Fitting a small helical binder to a DUF7700 protein

This site poses a problem of mixed chemistry: a binder must cover nonpolar side chains on helices and strands while accommodating the acidic loops and the arginine beside them. The target is a DUF7700 domain-containing protein from Nocardiaceae, possibly a single domain of it, and the binder is an 80-residue design with three helices.

Target sequence: MLDDHVHPYRLGIPFDVMPVPVVPEHCVSLDAGPIRFTVESRTLTNDIMMRGLADAGMATPDPEYVASLDLDDSGMSLHVSGVADGLEYLRFDCFESEPHYHYIDHARGVNTVVRIDDVAEPDPAEWAIARMESRLPEMLEQAGASELAAVVRARWTEVEPAIAPVAELLRGNRR

Starting binder: MKRKKRGQLHLLVEAHNMIPELRKAESLEELEEKYRKQLEQLFGIFEAFEVDPESREKAMKIAEKIYRDVRAELERRLAQ

The predicted pose of the binder on its target:
């Protein structure tokens, strides 16, 4: 059978639920024309995540199952939002154990989670910064934000200067 | 020797997602389709994050329990 022939793997895991909301007191934001960059320091334990999901109004499954999960991660998140609509389209969770990123497609109601290969990309924060420098419009298109991507291309001279200070925040706030 | 647990964040998110998504179903046929989609997401997590066998087994058991509970709720609602 040819199913194990070299086929492209699925890019990521599509979720029907949007990502866990930010913790505002752990965030620093910087507007750059059409884009708002937000850097957030995150701590991921079962209790912290359970509170965040409950505060977001999400149903809690069997508490015994949730308690059995071994969630212990931390790191910096980089969020990319549109200033005009206030919506988040990209999130780079540069976590210590399991770094990953999101394409957040609001029109389709899909949050696609993509693992960052930390063997090939051992510094997820630097990888995320490089993506902002060279691929931001294309990643916005992948997230379904083609109109915002076009605006970012047209106003790149307003966006690009913010990437360096955003990178300083992402690097300097690592714990 | 204890192995590092993988994919735990995503297992947490999927467990919270499954209940409200299945509850959107208005028929048993729609519930079966939504459950199949949720299992595809769960299997995707297992493979993408190389989830350990014990965590896979627990996640499957809870998925089945959630399905049974939601199905019972729906059957009661449809009987009214």
């Amino acid at each position: 059978m040819l199913d194990d022939h070299v086929h492209p793997y699925r890019l990521g895991i599509p979720f029907d639920v949007m990502p866990v909301p930010v913790v505002p007191e752990h965030c620093v934001s910087l507007d750059a024309g059409p884009i708002r960059f937000t850097v957030e320091s995150r701590t991921l334990t079962n209790d912290i995540m359970m509170r965040g999901l409950a505060d977001a109004g999400m149903a809690t499954p069997d508490p015994e199952y949730v308690a059995s999960l071994d969630l212990d991660d931390s790191g910096m998140s980089l969020h990319v939002s549109g200033v005009a609509d206030g919506l988040e389209y990209l999130r780079f969770d540069c976590f210590e154990s399991e770094p990953h990123y999101h394409y957040i497609d609001h029109a389709r109601g899909v949050n696609t989670v993509v693992r960052i290969d930390d063997v090939a990309e051992p510094d997820p924060a630097e990888w995320a910064i490089a993506r902002m420098e060279s691929r931001l419009p294309e990643m916005l298109e992948q997230a379904g934000a083609s109109e915002l991507a076009a605006v970012v291309r047209a106003r790149w001279t307003e966006v690009e200067p913010a990437i360096a200070p955003v990178a300083e925040l992402l690097r300097g706030n690592r714990r | 020797m204890k192995r590092k647990k993988r994919g735990q964040l995503h297992l947490l998110v999927e467990a919270h997602n499954m209940i409200p998504e299945l509850r959107k179903a208005e028929s048993l046929e729609e519930l079966e389709e939504k459950y199949r989609k949720q299992l595809e997401q769960l299997f995707g997590i297992f493979e993408a994050f190389e989830v350990d066998p014990e965590s896979r087994e627990k996640a499957m058991k809870i998925a089945e329990k959630i399905y049974r509970d939601v199905r019972a709720e729906l059957e009661r609602r449809l009987a009214q």

Every structure here, and every verdict on whether binding rises, falls or holds, comes from computation rather than measurement. Each variant is compared with the baseline, the best design up to that point. Target residues are always identified as such; all others belong to the binder.

1. A59, in helix 3, only grazes target Y65. Where does the A59F variant land relative to the baseline? Result: below it in predicted binding. The phenylalanine rests against target Y65, but L11 and L12 lose target L69 and V66, respectively. The added bulk may nudge helix 1 out of place.

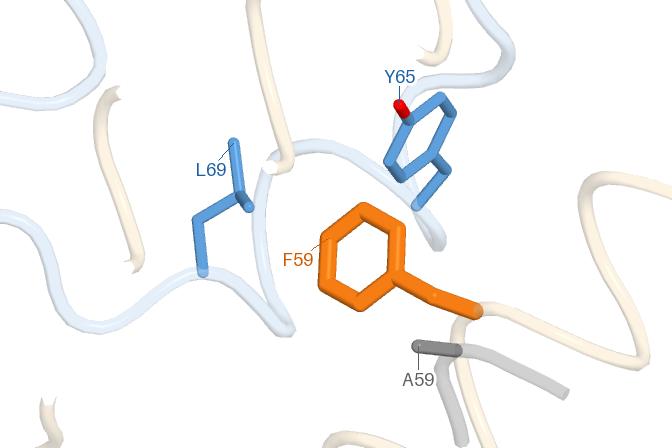
A59F near target Y65 and L69, with the old side chain gray, the new one orange and target residues blue. Here and below, any dashes link polar atoms that lie close in one sampled model; the text counts only contacts that most of the models share.

2. Loop residue K4 brushes target S97, while I45, in helix 2, lies against target I13 and F15. Does the variant with K4T and I45M bind more tightly than the baseline? Result: no, it is predicted to bind far less tightly. No reliable binding arrangement emerges, and the effects of the two edits cannot be separated.

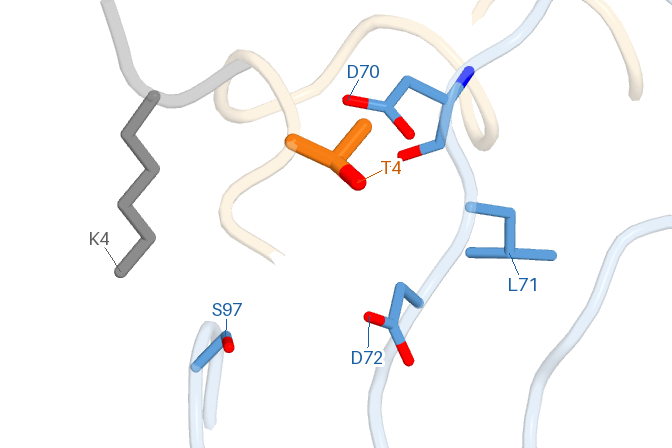
K4T, laid onto the earlier design's pose, near target D70, L71, D72 and S97.

3. H10, in helix 1, sits against target H100. Is the binder improved by H10M? Result: it appears so in the prediction, and H10M enters the baseline. The methionine reaches target F15 and V113, nonpolar strand residues that probably suit its flexible, oily chain better than a polar ring. L9 also picks up target M49, and Q41 hydrogen-bonds to the backbone of target P14.

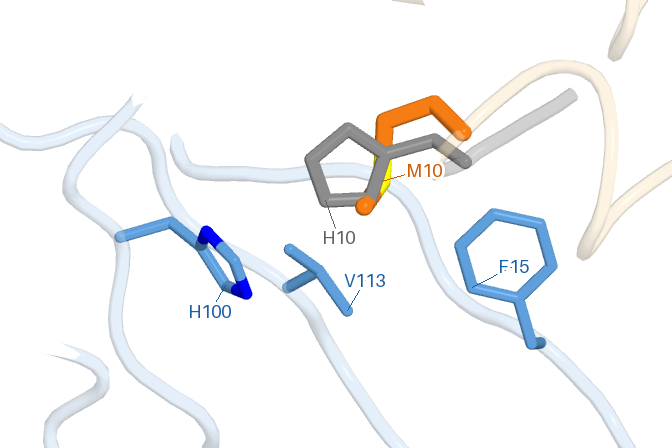
H10M with target F15, H100 and V113.

4. In this baseline, K4 forms a salt bridge and a backbone hydrogen bond with target D72 and a hydrogen bond with target S97; K5 leans on target D70. Do K4V and K5I together strengthen, weaken or preserve binding? Result: they weaken it greatly, by this estimate. The binder finds no dependable placement. Putting nonpolar side chains in place of lysines beside an acidic loop is a plausible cause, though neither edit is tested alone.

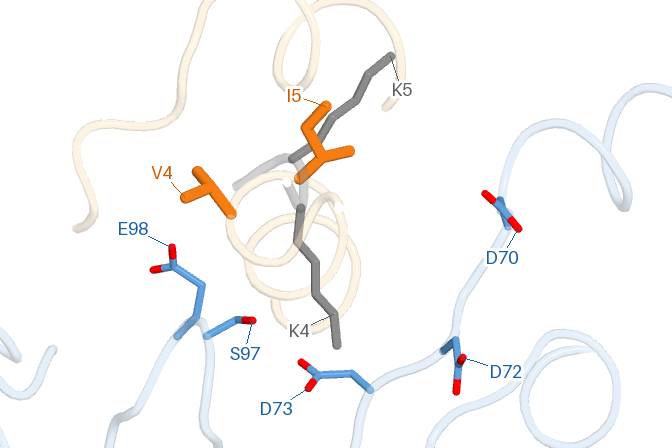
K4V and K5I near target D70, D72, D73, S97 and E98.

5. N17, in helix 1, touches target F15 and V17 and hydrogen-bonds to the backbone of target D16 and V17. Would N17Y make binding worse or better? Result: worse, as modelled. The tyrosine contacts target V17 and M58 but gives up both hydrogen bonds, and V13 loses target F15. A small amide seems a better match for this exposed backbone than a large ring.

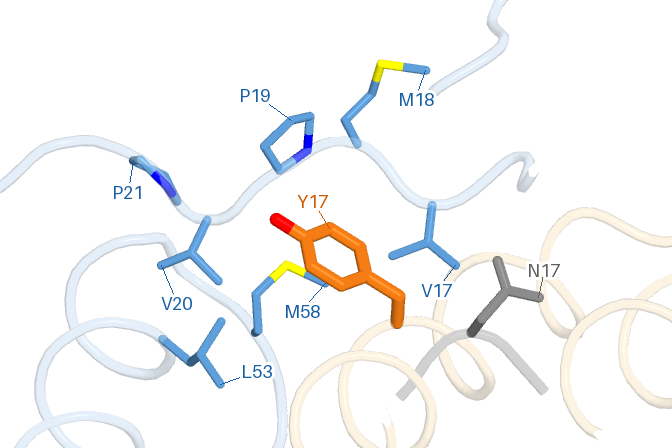
N17Y near target V17, M18, P19, L53 and M58.

6. Loop residue R6 lies close to target R115, one positive charge beside another. What is the expected affinity change for R6Q? Result: a large predicted decrease. The complex can no longer be modelled with confidence. Removing a repulsion would ordinarily help, so the contacts do not explain this.

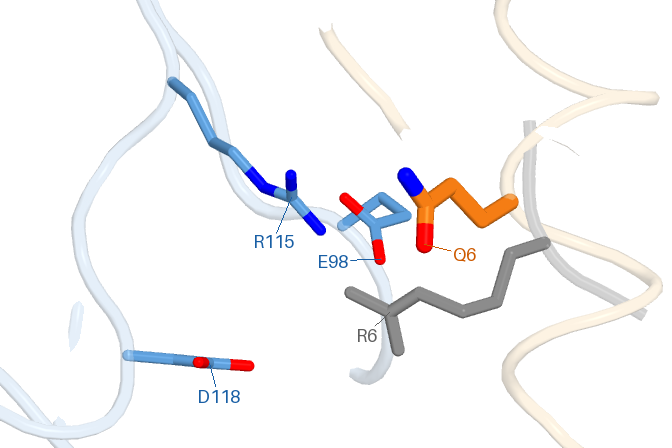
R6Q near target E98, R115 and D118.

7. R6M replaces the same arginine, next to target R115, with a nonpolar chain. Where does this variant land relative to the baseline? Result: far below it in predicted binding. Again no trustworthy pose appears. A polar and a nonpolar replacement thus fare alike, for no evident reason.

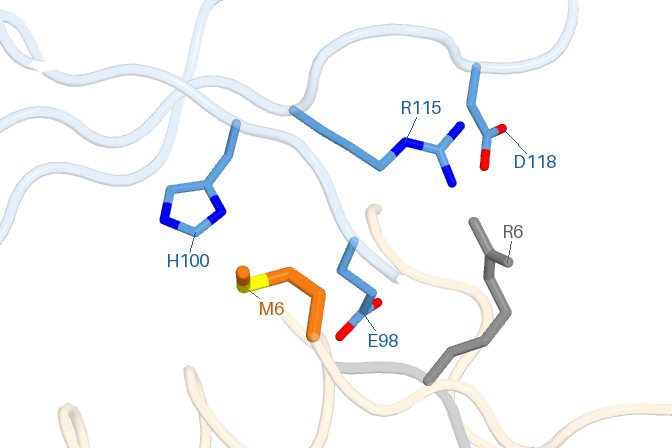
R6M, laid onto the earlier design's pose, near target E98, H100, R115 and D118.

8. I45 covers target I13 and F15. Does the I45Q variant bind more tightly than the baseline? Result: no, far less tightly in the prediction, with no settled binding mode. Burying an amide against these nonpolar strand residues is probably costly. The variant containing I45M also fares badly, so shape may matter too, though its second edit leaves that open.

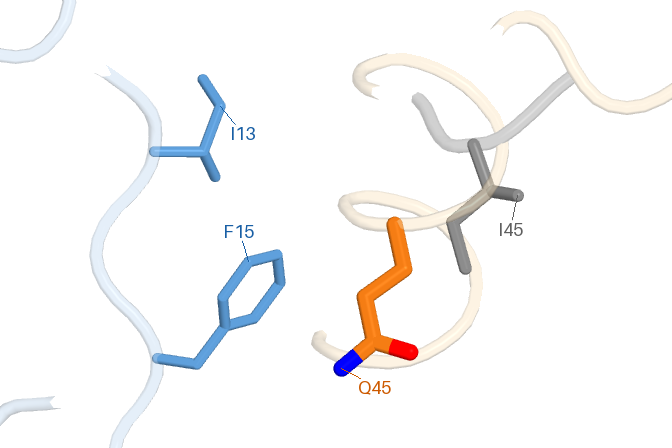
I45Q with target I13 and F15.

9. A15, in helix 1, nestles against target P61 and Y65. Is the binder improved by A15P? Result: it appears not; predicted binding hardly changes. Proline keeps both contacts, although it usually strains a helix. Gains elsewhere, such as L12 reaching target M50, may offset the loss of K4's salt bridge and L11's contact with target L69.

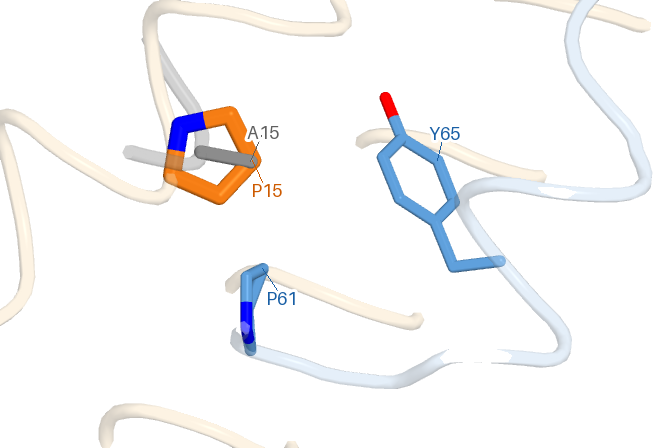
A15P with target P61 and Y65.

10. A15T puts a branched, hydroxyl-bearing side chain at that spot beside target P61 and Y65. Does it strengthen, weaken or preserve binding? Result: it roughly preserves it, by this estimate. The threonine keeps target Y65 but loses target P61, while L9 gains target L71. The position seems to tolerate several compact residues.

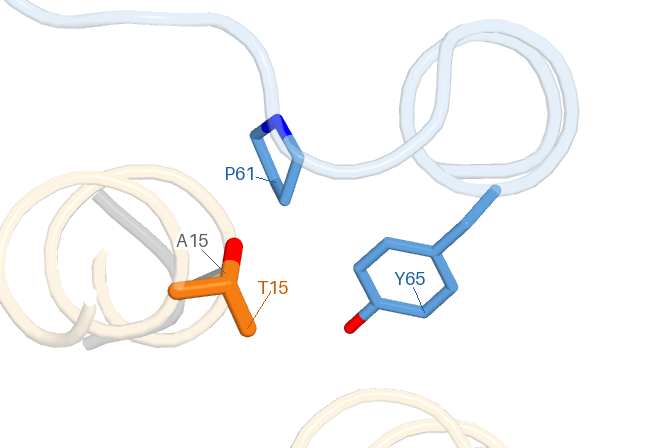
A15T with target P61 and Y65.

11. E50, in the loop after helix 2, forms a salt bridge with target R115. Would E50M make binding worse or better? Result: much worse, as modelled. The methionine scarcely reaches the arginine, and the binder adopts a different pose. The charge pair probably helps fix its orientation.

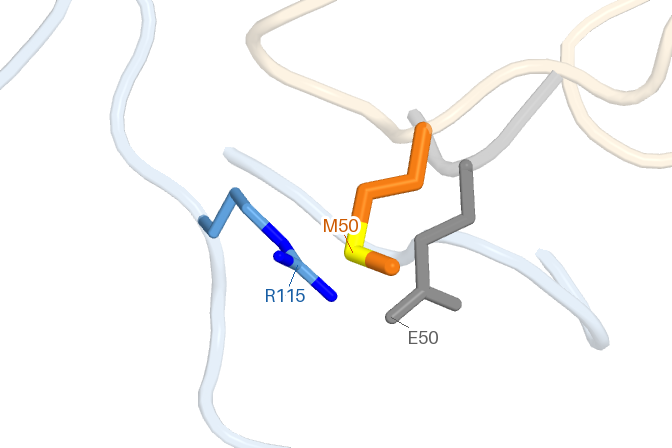
E50M with target R115.

12. A48, in helix 2, makes only glancing contact with target I13 and R115. What is the expected affinity change for A48G? Result: a large predicted decrease, with no convincing pose. Such light contacts hardly account for it. Glycine may instead loosen the end of the helix that positions I45 and E50.

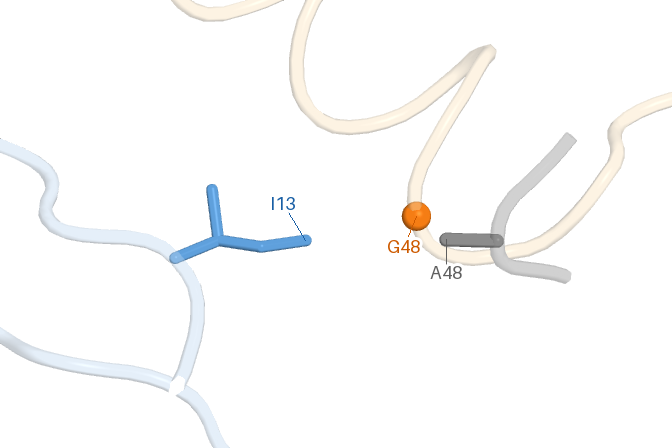
A48G with target I13.

13. I62, in helix 3, rests on target D62 and Y65. Where does the I62L variant land relative to the baseline? Result: about on par in predicted binding. Leucine keeps both contacts, with some reshuffling elsewhere, suggesting that the exact branching matters little here.

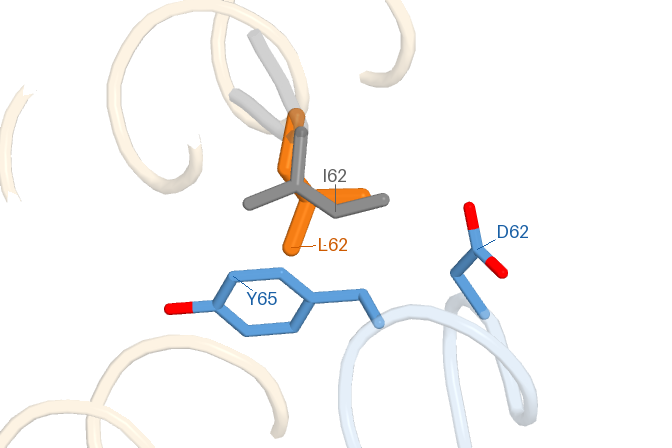
I62L with target D62 and Y65.

14. P20, in helix 1, just skims target A59. Does the P20Q variant bind more tightly than the baseline? Result: yes, more tightly in the prediction, and P20Q joins H10M in the baseline. The glutamine lies against target V17 and A59, and E21 gains contact with target D16. Longer reach may help, as may restoring the backbone NH that proline lacks.

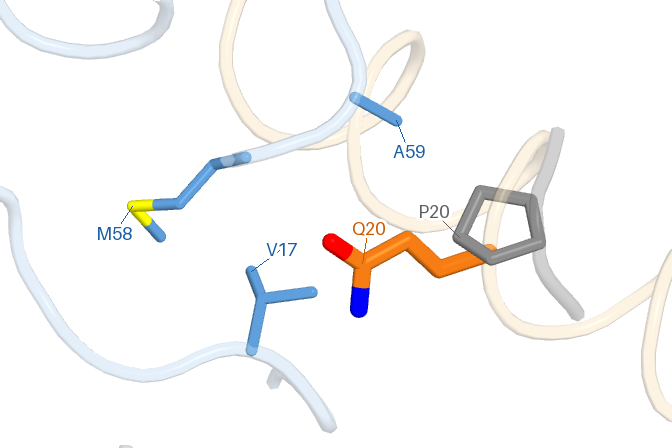
P20Q with target V17, M58 and A59.

15. In helix 1, Q8 touches target D70 and L71 and hydrogen-bonds to the backbone of the former. H16 contacts target V17, L53, M58, A59 and P61 and hydrogen-bonds to the backbone of target A59. Is the binder improved by Q8A with H16S? Result: it appears so in the prediction, and both edits are carried forward. A8 meets target L69 and L71, while S16 retains target L53, P61 and the hydrogen bond. L12 gains target L53, and Q20 gains target M58. Smaller side chains may let the helix settle closer, but neither edit can be credited alone.

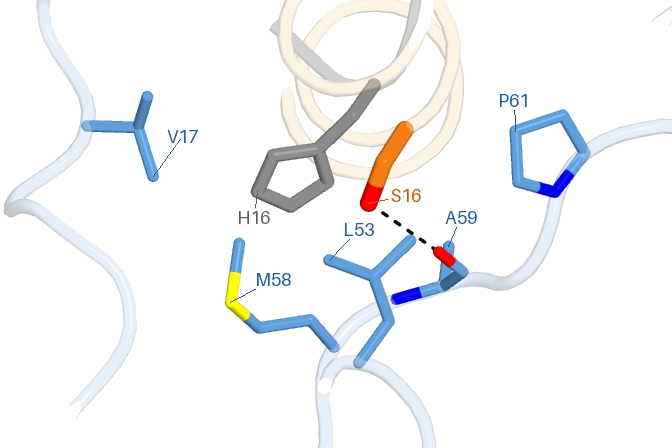
H16S with target V17, L53, M58, A59 and P61.

16. R6 still sits near the like charge of target R115. Does R6G strengthen, weaken or preserve binding? Result: it roughly preserves it, by this estimate. The glycine faintly touches target E98, and R3 forms a salt bridge with target D118. Losing the arginine therefore cannot fully explain R6Q and R6M. Glycine's flexibility may let the loop adapt, although the baseline has also changed since those variants.

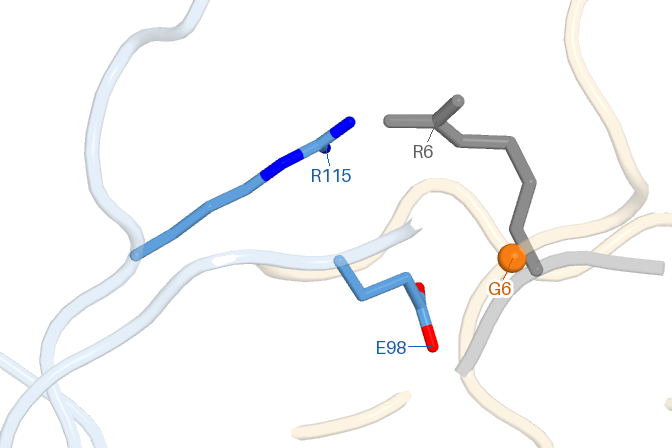
R6G with target E98 and R115.

17. The binder's A59 remains in marginal contact with target Y65. Would A59M make binding worse or better? Result: worse, as modelled. The methionine engages target Y65, but A15 loses it. As with phenylalanine, a larger residue here seems to gain its contact at the expense of helix 1.

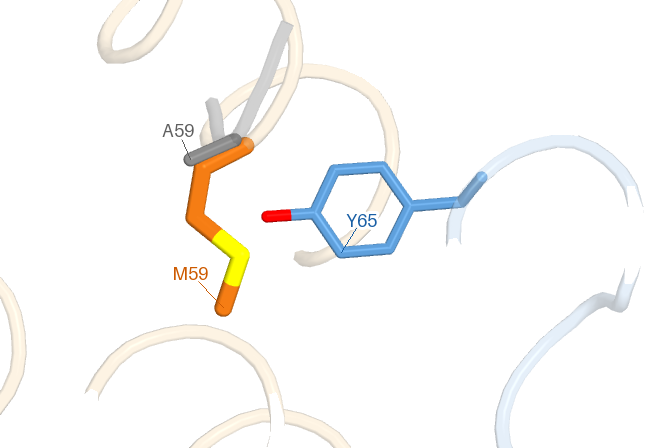
A59M with target Y65.

The best design overall is variant 15, carrying Q8A, H10M, H16S and P20Q. It is predicted to bind far better than the starting design, and its interface is modelled with confidence.

Final binder: MKRKKRGALMLLVEASNMIQELRKAESLEELEEKYRKQLEQLFGIFEAFEVDPESREKAMKIAEKIYRDVRAELERRLAQ

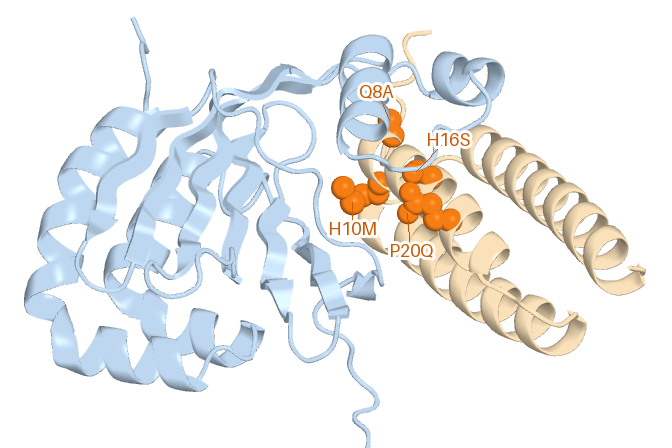
The final complex, with the target pale blue, the binder pale orange and side chains that differ from the start as orange spheres.

The predictions favor two nonpolar contact regions. M10 and I45, accompanied by A48 and F49, cover the strand surface of target I13, F15 and V113. A8, L9, L11 and L12 cover the patch around target M49, L53, V66, L69 and L71, though the binder's leucines are never varied. Along helix 1, the favored choices are small residues at 8 and 16 as a pair, a compact one at 15, asparagine over tyrosine at 17 and glutamine over proline at 20. Position 62 accepts isoleucine or leucine.

At the edges, the predictions favor opposite charges: E50 facing target R115, and the lysine pair at 4 and 5 beside the loop holding target D70 and D72. They disfavor a polar amide at 45, glycine at 48, glutamine or methionine at 6, and bulky side chains at binder position 59.